The target was a cyanobacterial-group (Cyanobacteriota/Melainabacteria) HigB family toxin of a type II toxin-antitoxin system.

Target sequence: MEIINETELHSFAKKHSNARKALANWFDITSAAAWKSFAEVRETFRSADYVKQQVVFDIGGNNIRLISSIDCAAQRVYVLEVMTHADYDRWKA

Starting nanobody, numbered sequentially along the chain: QVQLVESGGGLVQAGGSLTLSCVASGRTFDILAMGWFRQAPGKEREFVAAINRPSGITNYADSVKGRFTISRDDAKNTVYLQMNSLKPEETAVYYCAALTEIGSATKLEYYDYWGQGTQVTVSS

In silico complex, binder last:
């Protein structure tokens, strides 16, 4: 997949240095993937969720939420927001 | 700061093999990927191979797939490039590079730190 707006990862990792390697791992795995559907996303990331027509990844042992839009036809993943689990609970509500 | 030192370059006959090494020092815990790039005379520097540190995922340029292998020894902060079935067109200066920000390990512009380079010459 081509990852768009990776600067969100940089900004979050700058504020939360303990998240840096977990986000890098997500980036590496996602870059190497060729997902054709949300089912394949969940085969790669078992905790991935489909919320508000977006794909939400659980990263760093449930500490980080990465909100994305995935275009399987274009083979692109758009990073929309990266936030803490606590912030995500407010966003979801 | 990260310092990178390549070794293992030299002269080899076409069809031969060579192993390059790159030792990283300094703030090595910041490294997210290490890669090899090469520059032939009169050409632009091009991607050869990379290994992502958290995932262990490897990437290769199409021209070297099946012949080159990148590997790592995290205890020694060292990355290796095993080059087999070498061709004369692979004559170049080979550079080790380190990526410390989240980004694509196959793209030169994402790499922050570079070694001095080691010459590989493949004779016919």
């Amino acid at each position: 997949m081509e990852i768009i707006n990776e600067t969100e990862l940089h900004s979050f990792a700058k504020k939360h240095s303990n998240a840096r390697k977990a986000l890098a791992n997500w980036f590496d795995i996602t870059s190497a993937a060729a997902w054709k559907s949300f089912a394949e996303v969940r085969e790669t990331f078992r905790s991935a969720d489909y919320v508000k027509q977006q794909v939400v990844f659980d990263i760093g042992g449930n500490n980080i939420r990465l909100i994305s839009s995935i275009d399987c036809a274009a083979q692109r993943v758009y990073v929309l927001e990266v936030m803490t689990h606590a912030d995500y609970d407010r966003w979801k509500a | 700061q990260v310092q990178l030192v390549e070794s293992g370059g030299g002269l080899v006959q076409a069809g031969g093999s060579l192993t390059l090494s790159c030792v990283a020092s300094g703030r090595t815990f910041d490294i997210l990927a290490m890669g090899w790039f090469r520059q032939a005379p009169g050409k632009e520097r091009e991607f050869v191979a990379a290994i992502n540190r958290p995932s262990g995922i490897t990437n290769y340029a199409d021209s070297v797939k099946g012949r080159f292998t990148i590997s790592r020894d995290d205890a020694k902060n060292t990355v290796y490039l095993q080059m087999n079935s070498l061709k004369p067109e692979e004559t170049a200066v080979y550079y080790c590079a380190a990526l410390t920000e989240i980004g694509s390990a196959t793209k030169l512009e994402y790499y922050d730190y570079w070694g001095q380079g080691t010459q590989v010459t493949v004779s016919s």

All structures and binding changes were computational predictions, not measurements.

## Design 1

Two CDR3 substitutions changed nanobody serine 104 to arginine and tyrosine 110 to valine. Ser104 had grazed target Phe27, while Tyr110 had packed and hydrogen-bonded with target Glu6. The pair was predicted to improve binding and became the running best. Arg104 lay against Phe27 and hydrogen-bonded to the backbone of target Met1, whereas Val110 made no lasting contact. The longer reach of arginine may have helped, but the two effects were not separated.

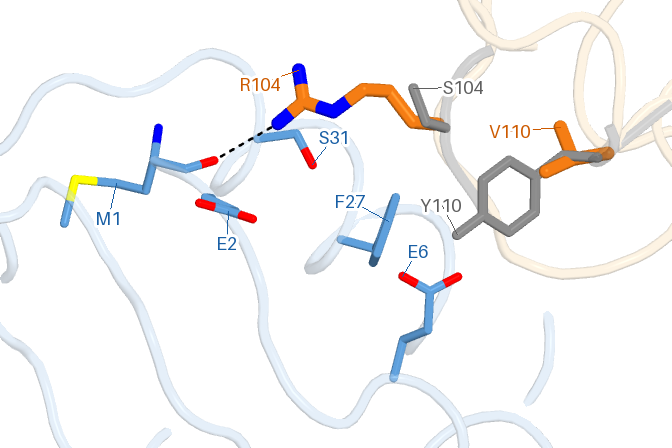
Serine 104 to arginine and tyrosine 110 to valine near target Met1, Glu6 and Phe27, with old side chains gray, new ones orange and target residues blue. In every panel, a dashed line is a polar contact in that particular model; the discussion ignores those that don't recur across predictions.

## Design 2

Nanobody asparagine 52, which rested on target Asp28 from CDR2, was changed to arginine, and arginine 104, contacting target Met1 and Phe27, back to serine. The modelled interface deteriorated sharply. Arg52 formed a salt bridge with Asp28, but Ser104 lost the Met1 bond and only brushed Phe27. Either substitution could have been responsible.

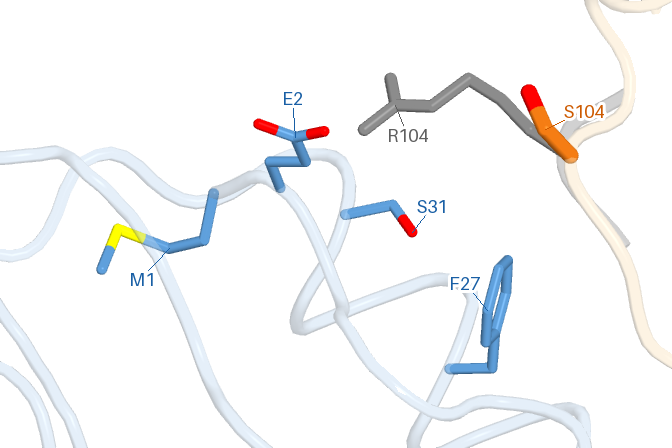
Arginine 104 to serine near target Met1 and Phe27.

## Design 3

This design changed CDR1 leucine 32 to aspartate and arginine 104 to glutamine. The leucine had packed on target Arg20 and Ala24, the arginine on target Phe27. It scored far below the running best, and no reliable pose emerged. Placing a charge against nonpolar Ala24 may have been costly, although glutamine could also have contributed.

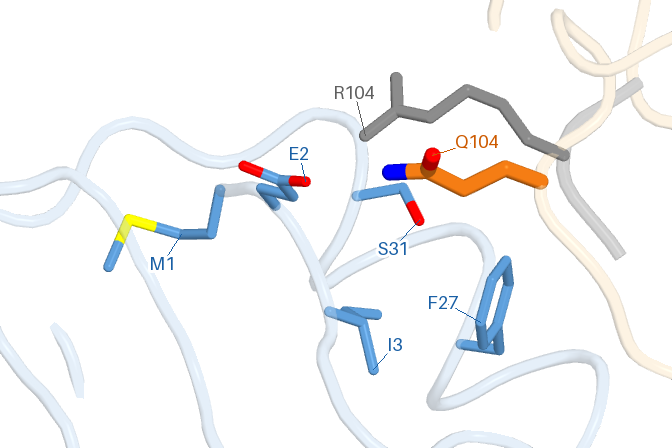
Arginine 104 to glutamine near target Met1 and Phe27.

## Design 4

In CDR2, arginine 53, which had no persistent target contact, was changed to leucine. The substitution was expected to enhance affinity and was carried forward. Leu53 also stayed clear of the target, so the contacts did not explain the gain.

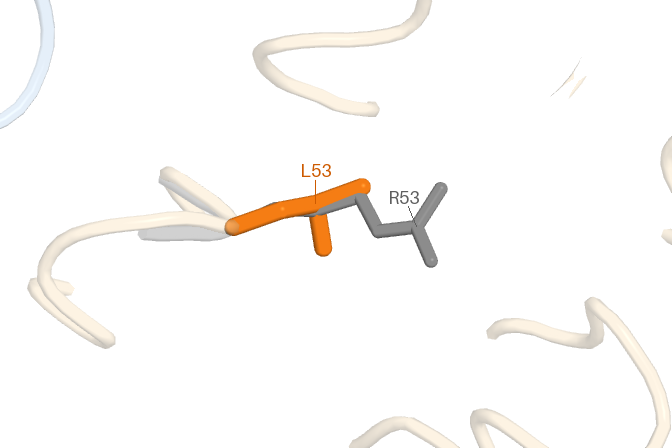
Arginine 53 to leucine, with no target residue close enough to draw.

## Design 5

CDR3 threonine 100, which shared a backbone hydrogen bond with target Arg20, was changed to isoleucine, and arginine 104, beside target Met1 and Phe27, to lysine. The design scored about level with the running best and was not kept. Ile100 preserved the backbone bond, while Lys104 lost Met1 and barely reached Phe27. Unless isoleucine compensated, the arginine contacts were dispensable.

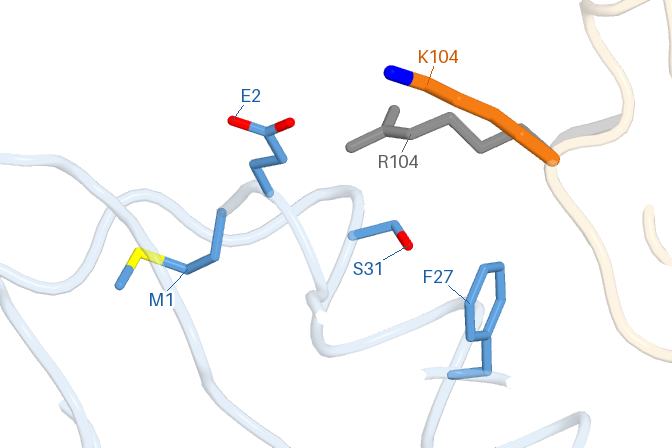
Arginine 104 to lysine near target Met1 and Phe27.

## Design 6

Nanobody leucine 32, against target Arg20 and Ala24, was changed to aspartate, and CDR3 glycine 103, skimming target Glu6 and Phe27, to isoleucine. Together they were predicted to impair binding severely, and the complex could not be placed with confidence. Aspartate 32 had now featured in two large losses, though never alone; a branched residue replacing glycine might also have strained the loop.

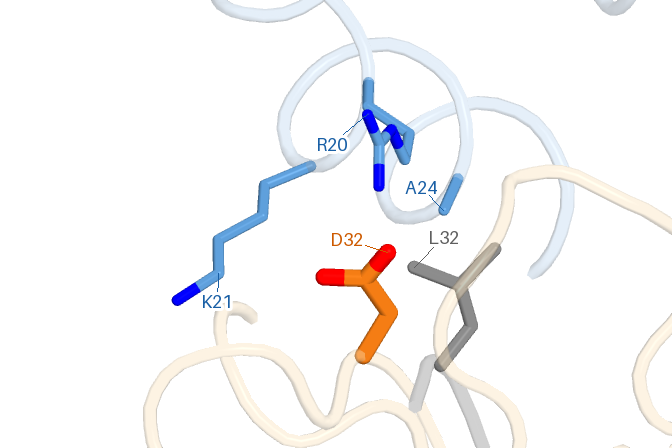
Leucine 32 to aspartate near target Arg20, Lys21 and Ala24.

## Design 7

The CDR2 substitutions were proline 54 to isoleucine and serine 55 to threonine. Pro54 had rested on target Lys21 and Asn25, and Ser55 had hydrogen-bonded to target Asp28. Affinity was expected to fall steeply. No dependable pose was obtained, but two adjacent β-branched residues may have fitted this turn poorly.

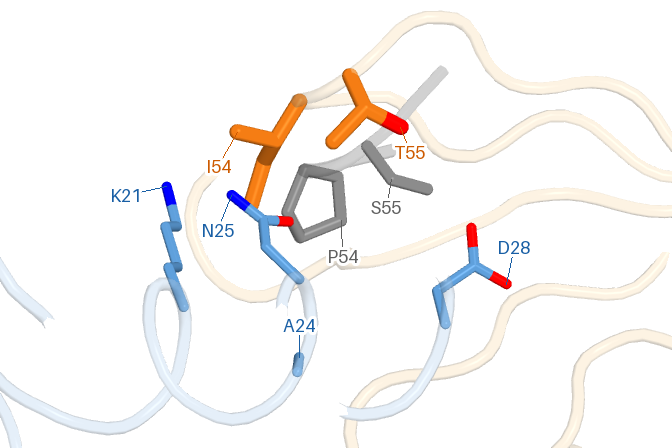
Proline 54 to isoleucine and serine 55 to threonine near target Lys21, Asn25 and Asp28.

## Design 8

Nanobody proline 54, against target Lys21 and Asn25, was changed to tyrosine, and arginine 104, against target Met1 and Phe27, to serine. The result scored far below the running best. Tyr54 retained only Lys21, and Ser104 merely grazed Phe27. Contacts thinned in both loops, leaving the cause unresolved.

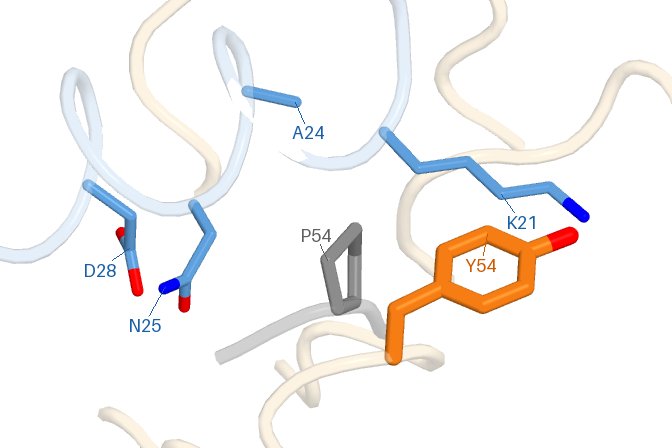
Proline 54 to tyrosine near target Lys21 and Asn25.

## Design 9

Nanobody serine 55, which packed and hydrogen-bonded with target Asp28, was changed to alanine. The modelled interface deteriorated. Ala55 only brushed target Asn25, although nanobody Leu32 gained contact with target Lys21. The loss probably reflected removal of the hydroxyl that had paired with the Asp28 carboxylate.

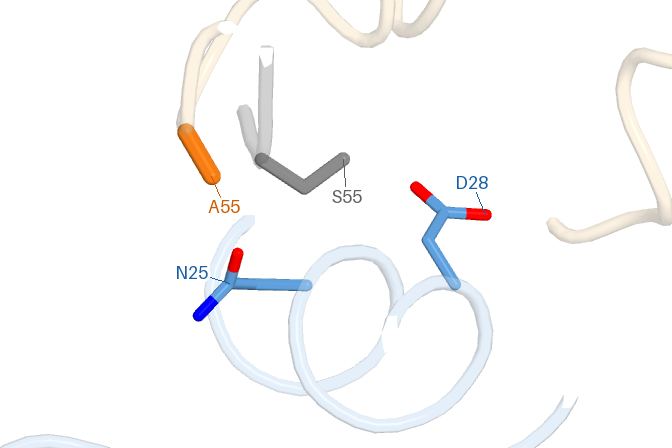
Serine 55 to alanine near target Asn25 and Asp28.

## Design 10

Nanobody proline 54, lying on target Lys21 and Asn25, was changed to glutamine. Predicted binding was essentially unchanged, and the running best stood. Gln54 kept both contacts, suggesting that a flexible polar side chain could cover this patch and the proline ring was not required.

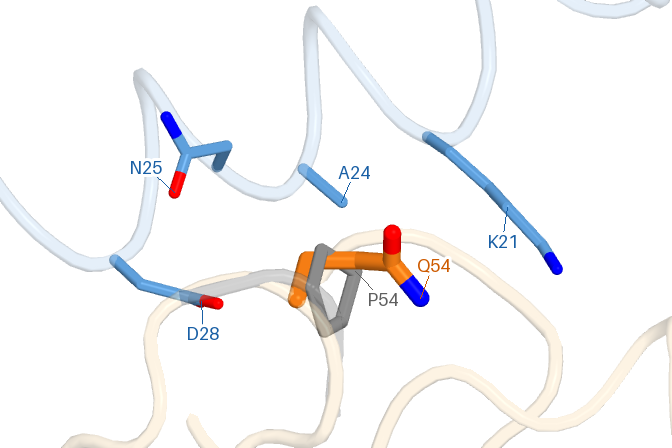
Proline 54 to glutamine near target Lys21 and Asn25.

## Design 11

CDR1 phenylalanine 29 was changed to tyrosine and CDR3 valine 110 to leucine. Phe29 had lightly touched target Arg20 and Lys21, and Val110 had no stable contact. The modelled interface improved, and both substitutions entered the running best. Tyr29 packed on Lys21 and shared a backbone hydrogen bond with it, while Leu110 remained uninvolved. Closer engagement of Lys21 was the likelier explanation, although neither substitution was tested alone.

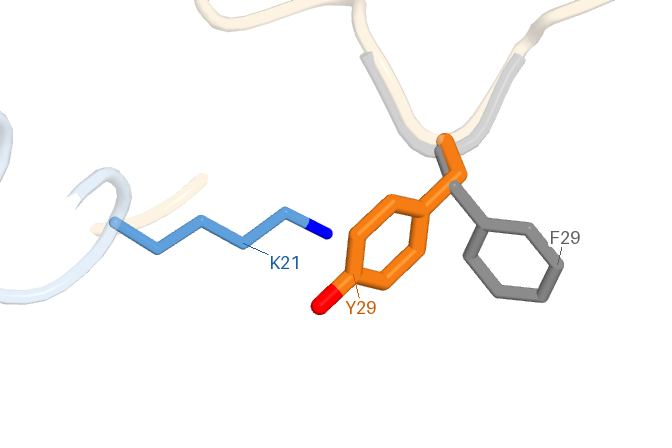
Phenylalanine 29 to tyrosine near target Lys21.

## Design 12

CDR3 isoleucine 102 was changed to tryptophan. It had nestled among target Leu9, Leu23, Ala24 and Phe27, with a backbone hydrogen bond to target His10. The substitution was predicted to impair binding greatly. Trp102 spread toward target Ala13 and Arg20 but lost Phe27 and the hydrogen bond, and nanobody Pro54, Ser55 and Glu101 each lost a contact. The indole was probably too large to sit in this hydrophobic pocket without shifting the nanobody.

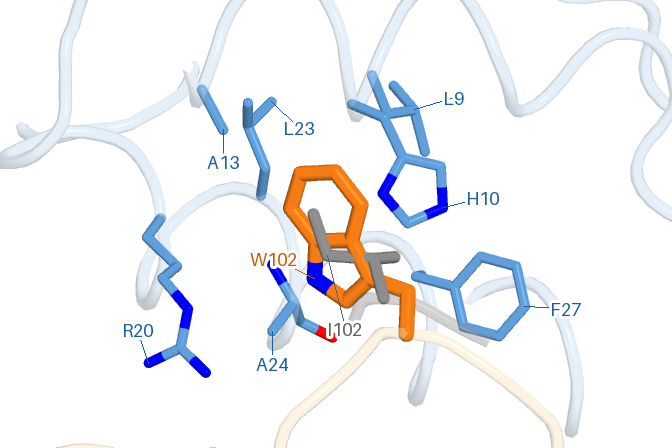
Isoleucine 102 to tryptophan among target Leu9, His10, Leu23, Ala24 and Phe27.

## Design 13

Nanobody arginine 104, which engaged target Met1 and Phe27, was changed to threonine. It scored about the same as the running best and was not adopted. Thr104 only skimmed Phe27, and nanobody Pro54 and Ser55 lost their packing on target Lys21 and Asn25, respectively. As design 5 had suggested, the Met1 bond appeared inessential.

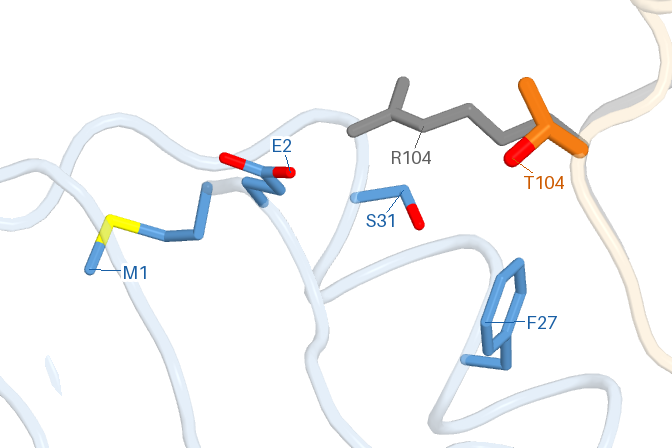
Arginine 104 to threonine near target Met1 and Phe27.

## Design 14

Nanobody isoleucine 102, in the hydrophobic pocket, was changed to leucine, and glycine 103, grazing target Glu6 and Phe27, to isoleucine. The pair was expected to reduce affinity greatly and gave no trustworthy pose. Isoleucine 103 had also appeared in design 6, suggesting crowding or backbone strain, but leucine's different shape could not be excluded.

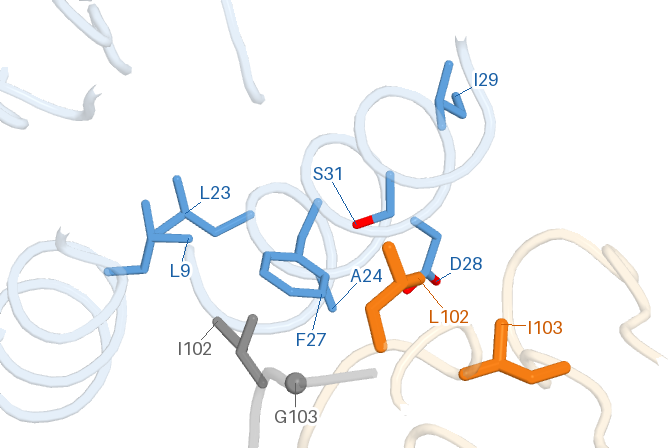
Isoleucine 102 to leucine and glycine 103 to isoleucine, laid onto the earlier design's pose near target Leu9, Leu23, Ala24 and Phe27.

## Design 15

CDR2 isoleucine 57, packed on target Asp28 and Ile29, was changed to arginine, and threonine 100, backbone-bonded to target Arg20, to aspartate. The design scored below the running best. Arg57 formed a salt bridge with Asp28 and exchanged Ile29 for target Ala32; Asp100 kept its bond. Nanobody Asn52 gained a hydrogen bond to Asp28, but Tyr29 lost its bond to target Lys21 and Ser55 its packing. These losses may have outweighed the new polar contacts.

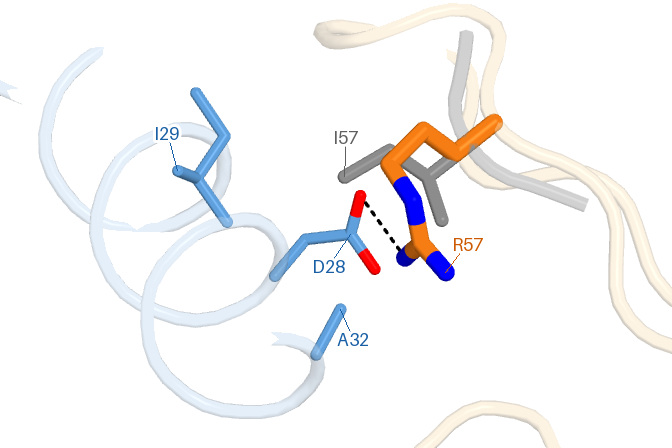
Isoleucine 57 to arginine near target Asp28, Ile29 and Ala32.

## Design 16

CDR3 glutamate 101, resting on target His10, was changed to tyrosine. This was predicted to impair binding. Tyr101 kept the packing and added a hydrogen bond to His10, while nanobody Ser55 lost target Asn25. The contacts did not clearly account for the decline.

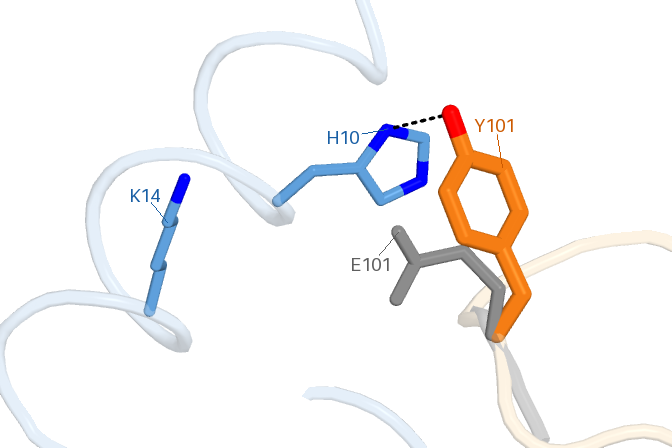
Glutamate 101 to tyrosine near target His10 and Lys14.

## Design 17

Nanobody isoleucine 102, the pocket residue, was changed to glycine, and glycine 103, lightly touching target Glu6 and Phe27, to phenylalanine. The modelled interface deteriorated markedly. Phe103 took over the pocket, and nanobody Asp30 and Arg104 formed salt bridges with target Arg20 and Glu6, respectively. However, the backbone bonds to target His10 and Met1 disappeared, as did the packing of nanobody Glu101. Filling the pocket from the neighboring position probably distorted the loop.

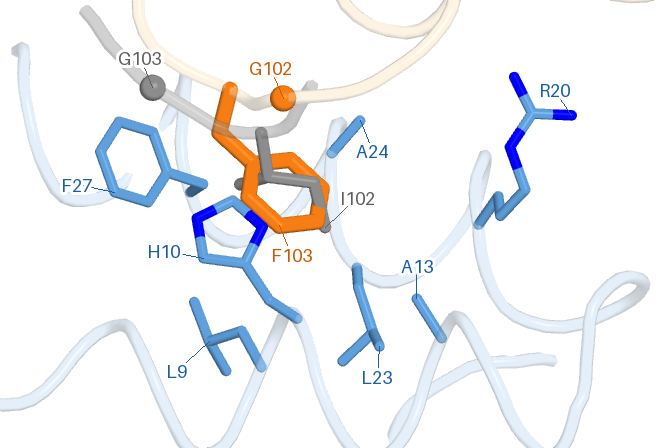
Isoleucine 102 to glycine and glycine 103 to phenylalanine near target Leu9, His10, Leu23, Ala24 and Phe27.

## Final design and target preferences

Design 11 was the best overall, carrying Tyr29, Leu53, Arg104 and Leu110. It scored far above the starting nanobody, with a confidently predicted interface.

Final sequence: QVQLVESGGGLVQAGGSLTLSCVASGRTYDILAMGWFRQAPGKEREFVAAINLPSGITNYADSVKGRFTISRDDAKNTVYLQMNSLKPEETAVYYCAALTEIGRATKLELYDYWGQGTQVTVSS

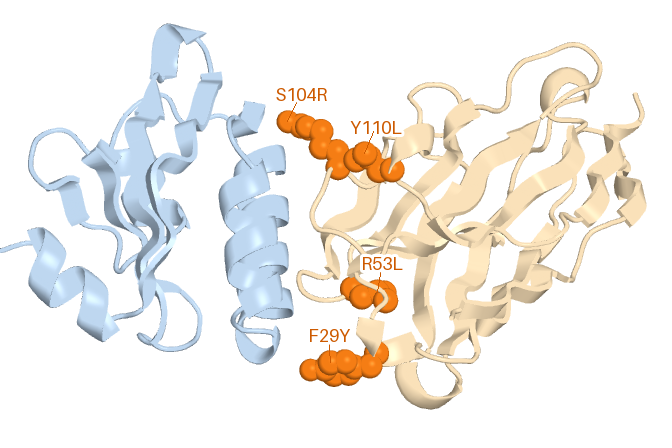
The final complex, with the target pale blue, the nanobody pale orange and side chains differing from the start as orange spheres.

The predictions favored a compact hydrophobic anchor, nanobody Ile102 followed by Gly103, in the pocket formed by target Leu9, Leu23, Ala24 and Phe27. Around target Asp28 and Ile29, they favored a small hydrogen-bond donor at nanobody position 55, flanked by Asn52 and nonpolar Ile57. Along target Arg20, Lys21 and Ala24, the best design used aromatic Tyr29, aliphatic Leu32 and backbone bonds involving Asp30 and Thr100. Glutamate was preferred to tyrosine at 101 and leucine to arginine at 53, while 54 tolerated glutamine and 104 threonine.

The predictions argued against tryptophan at 102 and removing the hydroxyl at 55. On the weaker evidence of paired substitutions, they also disfavored bulk at 103, aspartate at 32 and arginines directed at target Asp28. No design that added a salt bridge improved predicted binding.